# A nanobody interface with a Plesiomonas FMN-binding protein

The target is a pyridoxamine 5'-phosphate oxidase-related, FMN-binding protein from Plesiomonas, or possibly one domain of it. The site is largely helical, with contributions from strands and loops, and mixes hydrophobic, polar and charged side chains.

Target sequence: MQLSTVAAYLADHQVMALAVQDHEGAWSAPVYYAVLDGDKLIFLSRLDSRHGQALLHHPQAAFSIYSDACQWTEIRGLQGEGQVRLLQGDARDRAKQGYLERFAFIAQDPQLLQSMNKVSWFELEISTLLWLDNQNGLGQRVAIDVKSERFKQVWNARV

Starting nanobody (VHH): EVQLVESGGGVVQPGGSLRLSCAASGFTFSDSDMAWYRQAAGIERELIASIKSSGSTDYVDSVKGRFTISRDNSENTMYLQMNSLRAEDTGLYYCARIITLFGREVYWGQGTLVTVSS

Folding the sequences together gives this model.
Amino acid sequence: MQLSTVAAYLADHQVMALAVQDHEGAWSAPVYYAVLDGDKLIFLSRLDSRHGQALLHHPQAAFSIYSDACQWTEIRGLQGEGQVRLLQGDARDRAKQGYLERFAFIAQDPQLLQSMNKVSWFELEISTLLWLDNQNGLGQRVAIDVKSERFKQVWNARV
Amino acid sequence: EVQLVESGGGVVQPGGSLRLSCAASGFTFSDSDMAWYRQAAGIERELIASIKSSGSTDYVDSVKGRFTISRDNSENTMYLQMNSLRAEDTGLYYCARIITLFGREVYWGQGTLVTVSS
């Protein structure tokens, strides 16, 4: 199994489908994300959105990252879960730096930067990550330990 | 600094035509959604036409068929071609940038005056 392929897939995608839970049940929202340290997903949301409110009450989420595939034998993607926290202070500043490095078009636009003042910064720390690649076995999911030294080395080397 | 500078306003007779221009700077125009708003005396600004970065357009019913919004990304300029003008089209016309990244926000220029009178 090729950890470099998984690390690149995680780094090269821009949107995850975030799945949360509130008092009305399950809810899903697409969010832009940036990867921090290979094991954290940084995303922004208005605190008053349904998924923002859900995360304040129940700070655990699932997610999926995939591209729509034309051929079922070419389906690839990530699914996972983790604990979510609202970022403040130095942690928020570091996350903001990483996010703007990923989405440089925001950093270059004063009005887009200003719009970020209306949102809150969230971090999902990945606890489970599964890799699906139908070319390696139809329907098989491989667990990826994003906390392992092997994965950390692969993540840091891909730059 | 972000700037939206409207031009092309003036006085025209009913049935006449005008073309408004909006010169934009300080942001990536080709990636931005843009719009025209108008404000008649004593009334709040209203959206009349919009054009997405994709080129997709939308109009309010009162101007459909008479007004055409367009953009030239190479010149960072948006246009409003106004034909078959009526007295009720009189007002201050604003170029606007629409940002929906984290909720809808609208940024306006200073406006250009259009007067339709006989």

All structures and binding outcomes here come from a structure prediction model, with no laboratory measurement behind them. Residues are numbered sequentially along each chain, without an antibody numbering scheme. Each mutant is compared with the parent sequence, meaning the best design up to that point.

## The rim around target Asp109 and Gln111

What happens with glycine in place of Tyr107, in the binder's third complementarity-determining region (CDR3)? The mutant is inferior by the score and is set aside. The tyrosine rests against target Gln111, whereas with glycine the nanobody cannot be placed reliably. Glycine both removes a side chain and loosens the backbone, and either could matter.

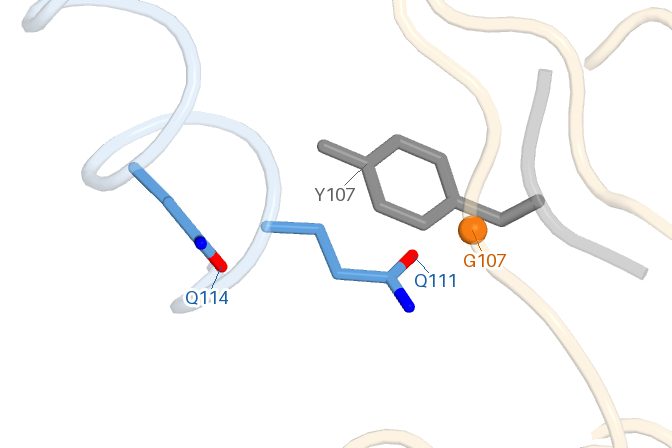
Glycine in place of Tyr107, with the old side chain gray, the new residue orange, and target Gln111 and Gln114 blue. The close-ups each come from a single predicted structure, whose polar contacts are dashed; the description keeps to bonds found in a majority of the models.

Over in CDR1, what does lysine in place of Phe27 do? We expect a weaker binder, so phenylalanine stays. Its ring only grazes target Asp109, yet the mutant has no trustworthy bound arrangement. So faint a contact explains little; perhaps the ring supports the nanobody's own loops.

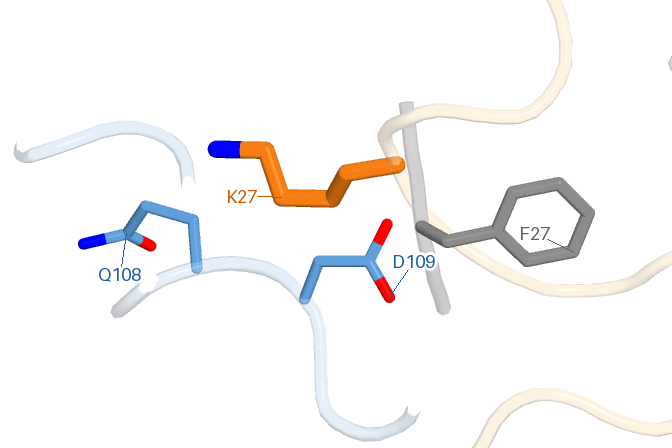
Lysine in place of Phe27, with target Gln108 and Asp109.

Back in CDR3, how does phenylalanine in place of Ile99 fare? By the score it is far inferior, and the parent sequence stands. Isoleucine fits against target Gln111 and Leu112, while the mutant's position on the target is uncertain. Both side chains are hydrophobic, so the ring's size or shape is the likely problem.

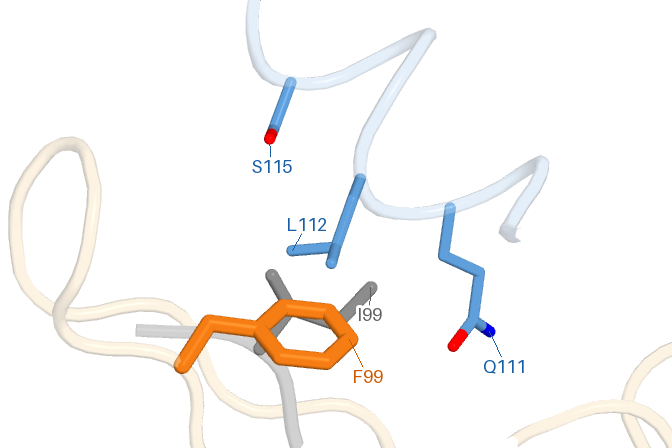
Phenylalanine in place of Ile99, with target Gln111, Leu112 and Ser115.

## CDR3 along the target helix from Gln111 to Lys118

What follows from phenylalanine in place of the binder's Gly103? This mutant is expected to be a stronger binder and becomes the parent sequence. Glycine has no consistent partner, but the ring lies against target Arg46 and Lys118, whose long, positively charged side chains can suit an aromatic face. That gain apparently outweighs losses nearby: binder Leu101 leaves target Ile106 and Leu112, and binder Phe102 leaves target Ser115.

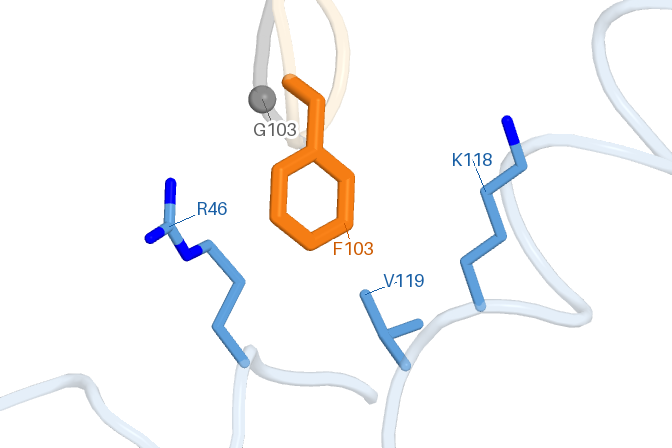
Phenylalanine in place of Gly103, with target Arg46, Lys118 and Val119.

And serine in place of the binder's Tyr107? The two designs are about level by the score, and tyrosine is retained. Serine trades the ring's packing on target Gln111 for a hydrogen bond to it. Meanwhile binder Leu101 picks up target Tyr32, Ile106 and Leu112, and binder Ile99 loses target Leu112. Taken with the glycine mutant, made on an earlier parent sequence, this suggests that a side chain helps here but need not be aromatic.

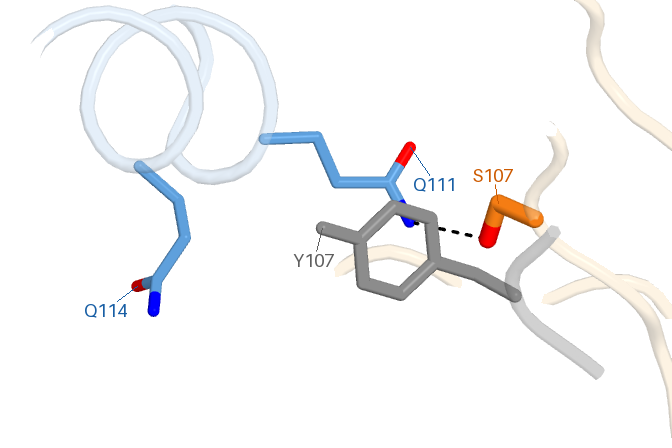
Serine in place of Tyr107, with target Gln111 and Gln114.

What about aspartate in place of the binder's Glu105, the same charge on a shorter arm? It is superior by the score and is carried forward. Aspartate preserves glutamate's salt bridge to target Lys118, packs against that lysine, and adds a hydrogen bond to target Ser115. Binder Leu101 also gains target Tyr32 and Ile106, and binder Phe102 reaches target Tyr99. The shorter acid may let the whole loop sit more snugly.

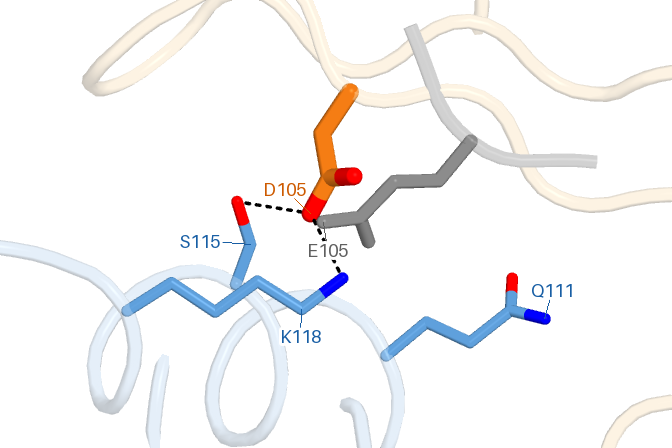
Aspartate in place of Glu105, with target Gln111, Ser115 and Lys118.

## The pocket around target Leu44 and Met116

How does the target receive tyrosine in place of Phe102, in the middle of CDR3? The prediction is a much weaker binder, and the mutation is dropped. In the current parent sequence, phenylalanine nestles among target Leu44, Tyr99, Ser115, Met116 and Val119. Tyrosine keeps Leu44 and Val119 but exchanges the others for target Ser45 and Arg46. Burying a hydroxyl in a mostly hydrophobic pocket is costly, which may be why the ring shifts.

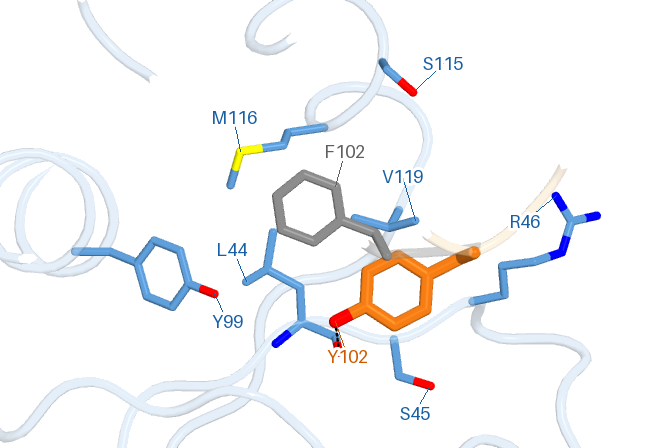
Tyrosine in place of Phe102, with target Leu44, Ser45, Arg46, Tyr99 and Met116.

What, then, of alanine in place of Phe102? It is far inferior by the score, so phenylalanine remains. Where the ring spans the target pocket from Leu44 to Met116, alanine yields no dependable complex. A methyl group is presumably too small to anchor the loop.

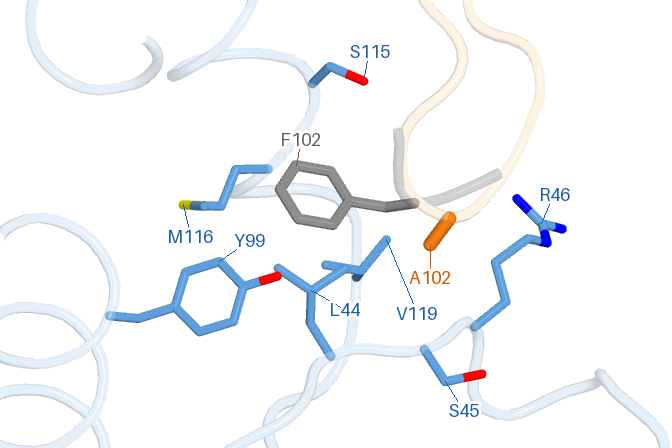
Alanine in place of Phe102, with target Leu44, Tyr99, Met116 and Val119.

## The target surface from Phe103 to Asp109

At the base of CDR3, what comes of histidine in place of Arg97? A much weaker binder is expected, and arginine is kept. Arginine forms a salt bridge with target Asp109 and a hydrogen bond to target Gln111; with histidine, no convincing placement emerges. Being shorter and mostly neutral, histidine probably cannot supply the same reach or charge.

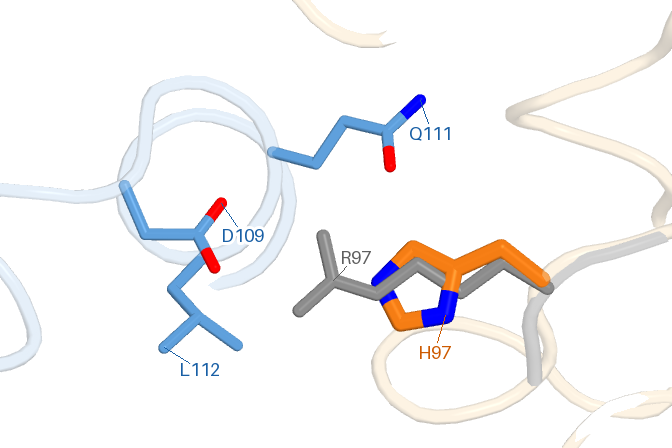
Histidine in place of Arg97, overlaid on the parent sequence's pose, with target Asp109, Gln111 and Leu112.

Further along the loop, how does methionine in place of Leu101 compare? The score ranks it superior, and it joins the parent sequence. Leucine touches target Tyr32 and Ile106. Methionine holds on to both and extends to the target's own Phe103 and Phe105. Its flexible, unbranched chain seems to fit this aromatic patch more closely, and sulfur often sits well against rings.

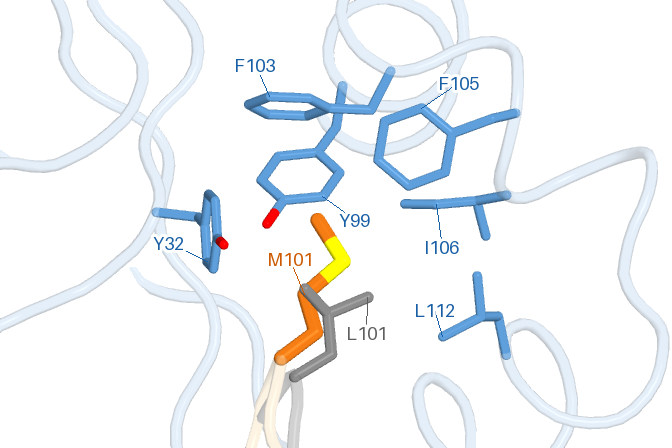
Methionine in place of Leu101, with target Tyr32, Phe103, Phe105 and Ile106.

## CDR3 near target Arg46, Lys118 and Val119

What is the effect of glutamate in place of the binder's Phe103? The mutant is far inferior by the score and goes no further. The ring packs against target Arg46, Lys118 and Val119. Glutamate still meets Arg46 and Val119, even forming a salt bridge with the arginine, but loses Lys118. The ion pair may not repay the lost aromatic surface and the cost of stripping water from an acid.

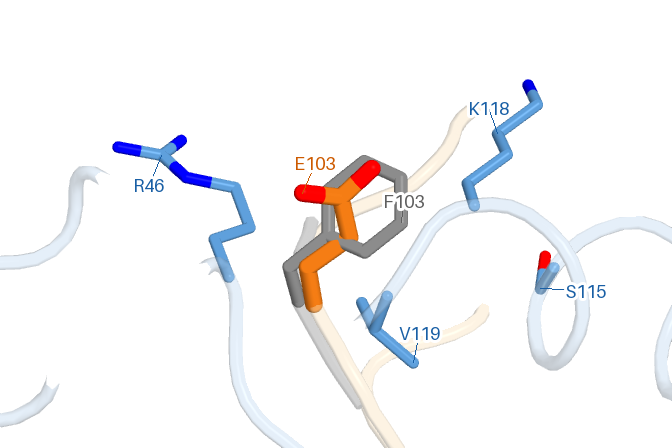
Glutamate in place of binder Phe103, with target Arg46, Lys118 and Val119.

Where does serine in place of the binder's Asp105 leave us? With a binder expected to be much weaker, so aspartate stays. The salt bridge and packing with target Lys118 vanish, as does the hydrogen bond to target Ser115, and serine finds no lasting partner. Binder Met101 also loses target Tyr32, Phe103 and Phe105, suggesting that the acid helps position the rest of the loop.

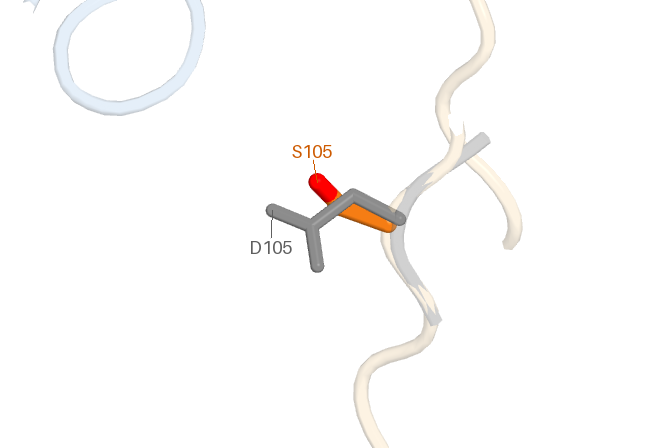
Serine in place of Asp105, with the previous binder overlaid on the mutant's pose.

How about proline in place of the binder's Phe103? This design is far inferior by the score and is not kept. Proline retains the ring's contacts with target Arg46 and Val119 and adds Ser45, but gives up Lys118. Binder Phe102 exchanges target Val119 for Leu112, while binder Tyr107 gains hydrogen bonds to target Ser115 and the backbone of target Gln111. Proline's constrained backbone may distort the loop at a cost those bonds cannot cover.

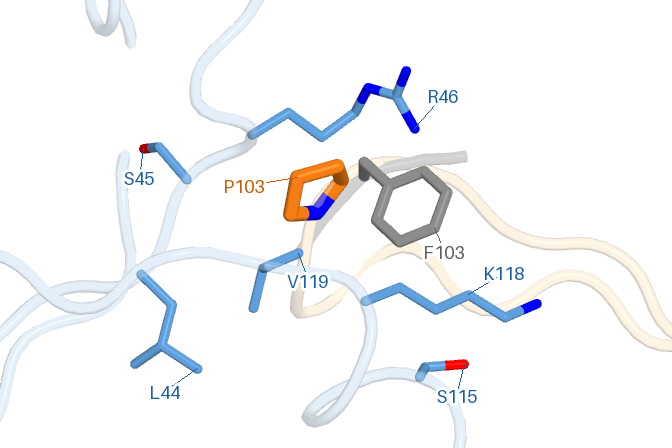
Proline in place of binder Phe103, with target Ser45, Arg46, Lys118 and Val119.

Next door, what does valine in place of the binder's Phe102 bring? We expect a much weaker binder, and the parent sequence is unchanged. Valine reaches target Leu44 and Val119 but misses Tyr99, Ser115 and Met116. A new hydrogen bond from binder Tyr107 to the backbone of target Gln111 does not make up the difference. Together with tyrosine and alanine, this points to a pocket that prefers a side chain both large and nonpolar.

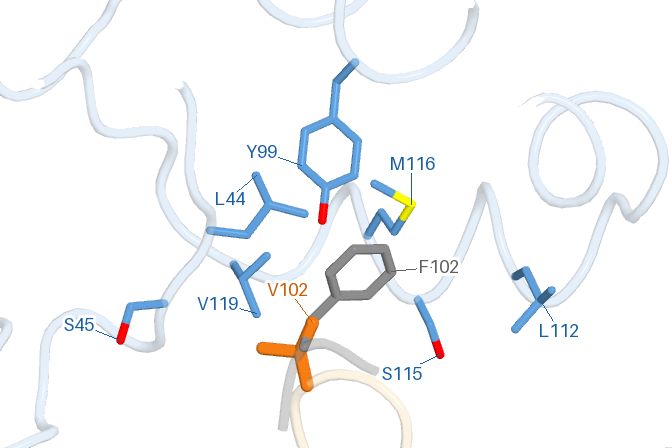
Valine in place of Phe102, with target Leu44, Tyr99, Ser115, Met116 and Val119.

What if the binder has glycine in place of Phe103, restoring the starting residue? That is inferior by the score, so the ring is retained. Packing on target Arg46, Lys118 and Val119 disappears, although binder Tyr107 gains hydrogen bonds to target Ser115 and the Gln111 backbone. The setback is smaller than with glutamate or proline, suggesting that those residues bring penalties beyond the missing ring.

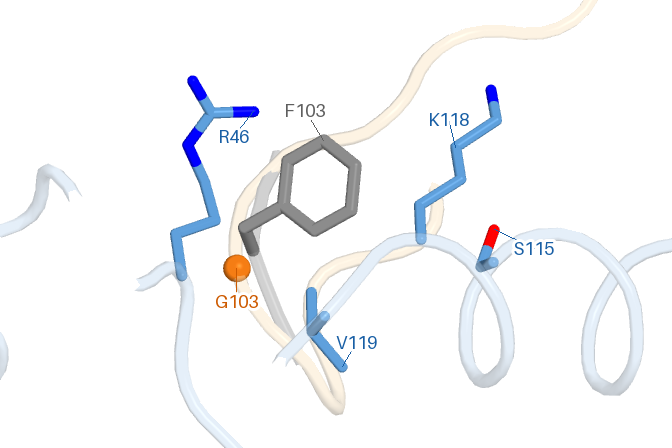
Glycine in place of binder Phe103, with target Arg46, Ser115, Lys118 and Val119.

## The whole interface

The best design in this series has methionine in place of Leu101, phenylalanine in place of Gly103 and aspartate in place of Glu105. It is far superior to the start by the score, and its interface is predicted with confidence.

Final nanobody: EVQLVESGGGVVQPGGSLRLSCAASGFTFSDSDMAWYRQAAGIERELIASIKSSGSTDYVDSVKGRFTISRDNSENTMYLQMNSLRAEDTGLYYCARIITMFFRDVYWGQGTLVTVSS

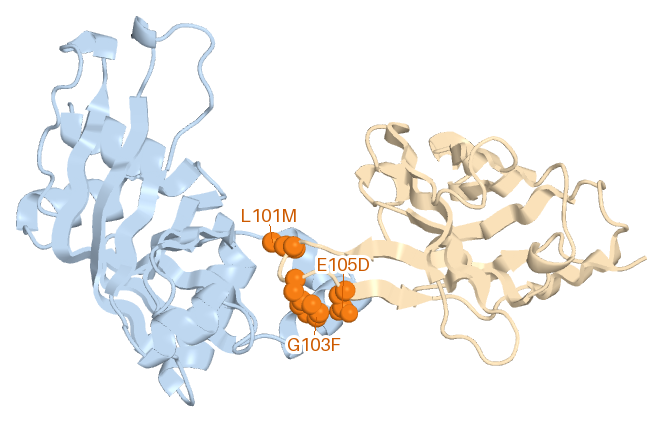
The final complex, with the target pale blue, the binder pale orange, and side chains that differ from the start as orange spheres.

So what does this target want from a binder? The predictions favor a hydrophobic CDR3 center: flexible Met101 on the target's aromatic patch, Phe102 filling the pocket by target Leu44 and Met116, and binder Phe103 lying against target Arg46 and Lys118. They also favor charged anchors on either side, with the binder's long, basic Arg97 paired to target Asp109 and its short, acidic Asp105 to target Lys118.

Binder position 107 accepts tyrosine or serine but fares worse with glycine. Elsewhere on the binder, the predictions argue against lysine at 27, a bulky ring in place of Ile99, a smaller or hydroxyl-bearing side chain at 102, and glutamate, proline or glycine at 103. They likewise disfavor giving up the charge at either 97 or 105.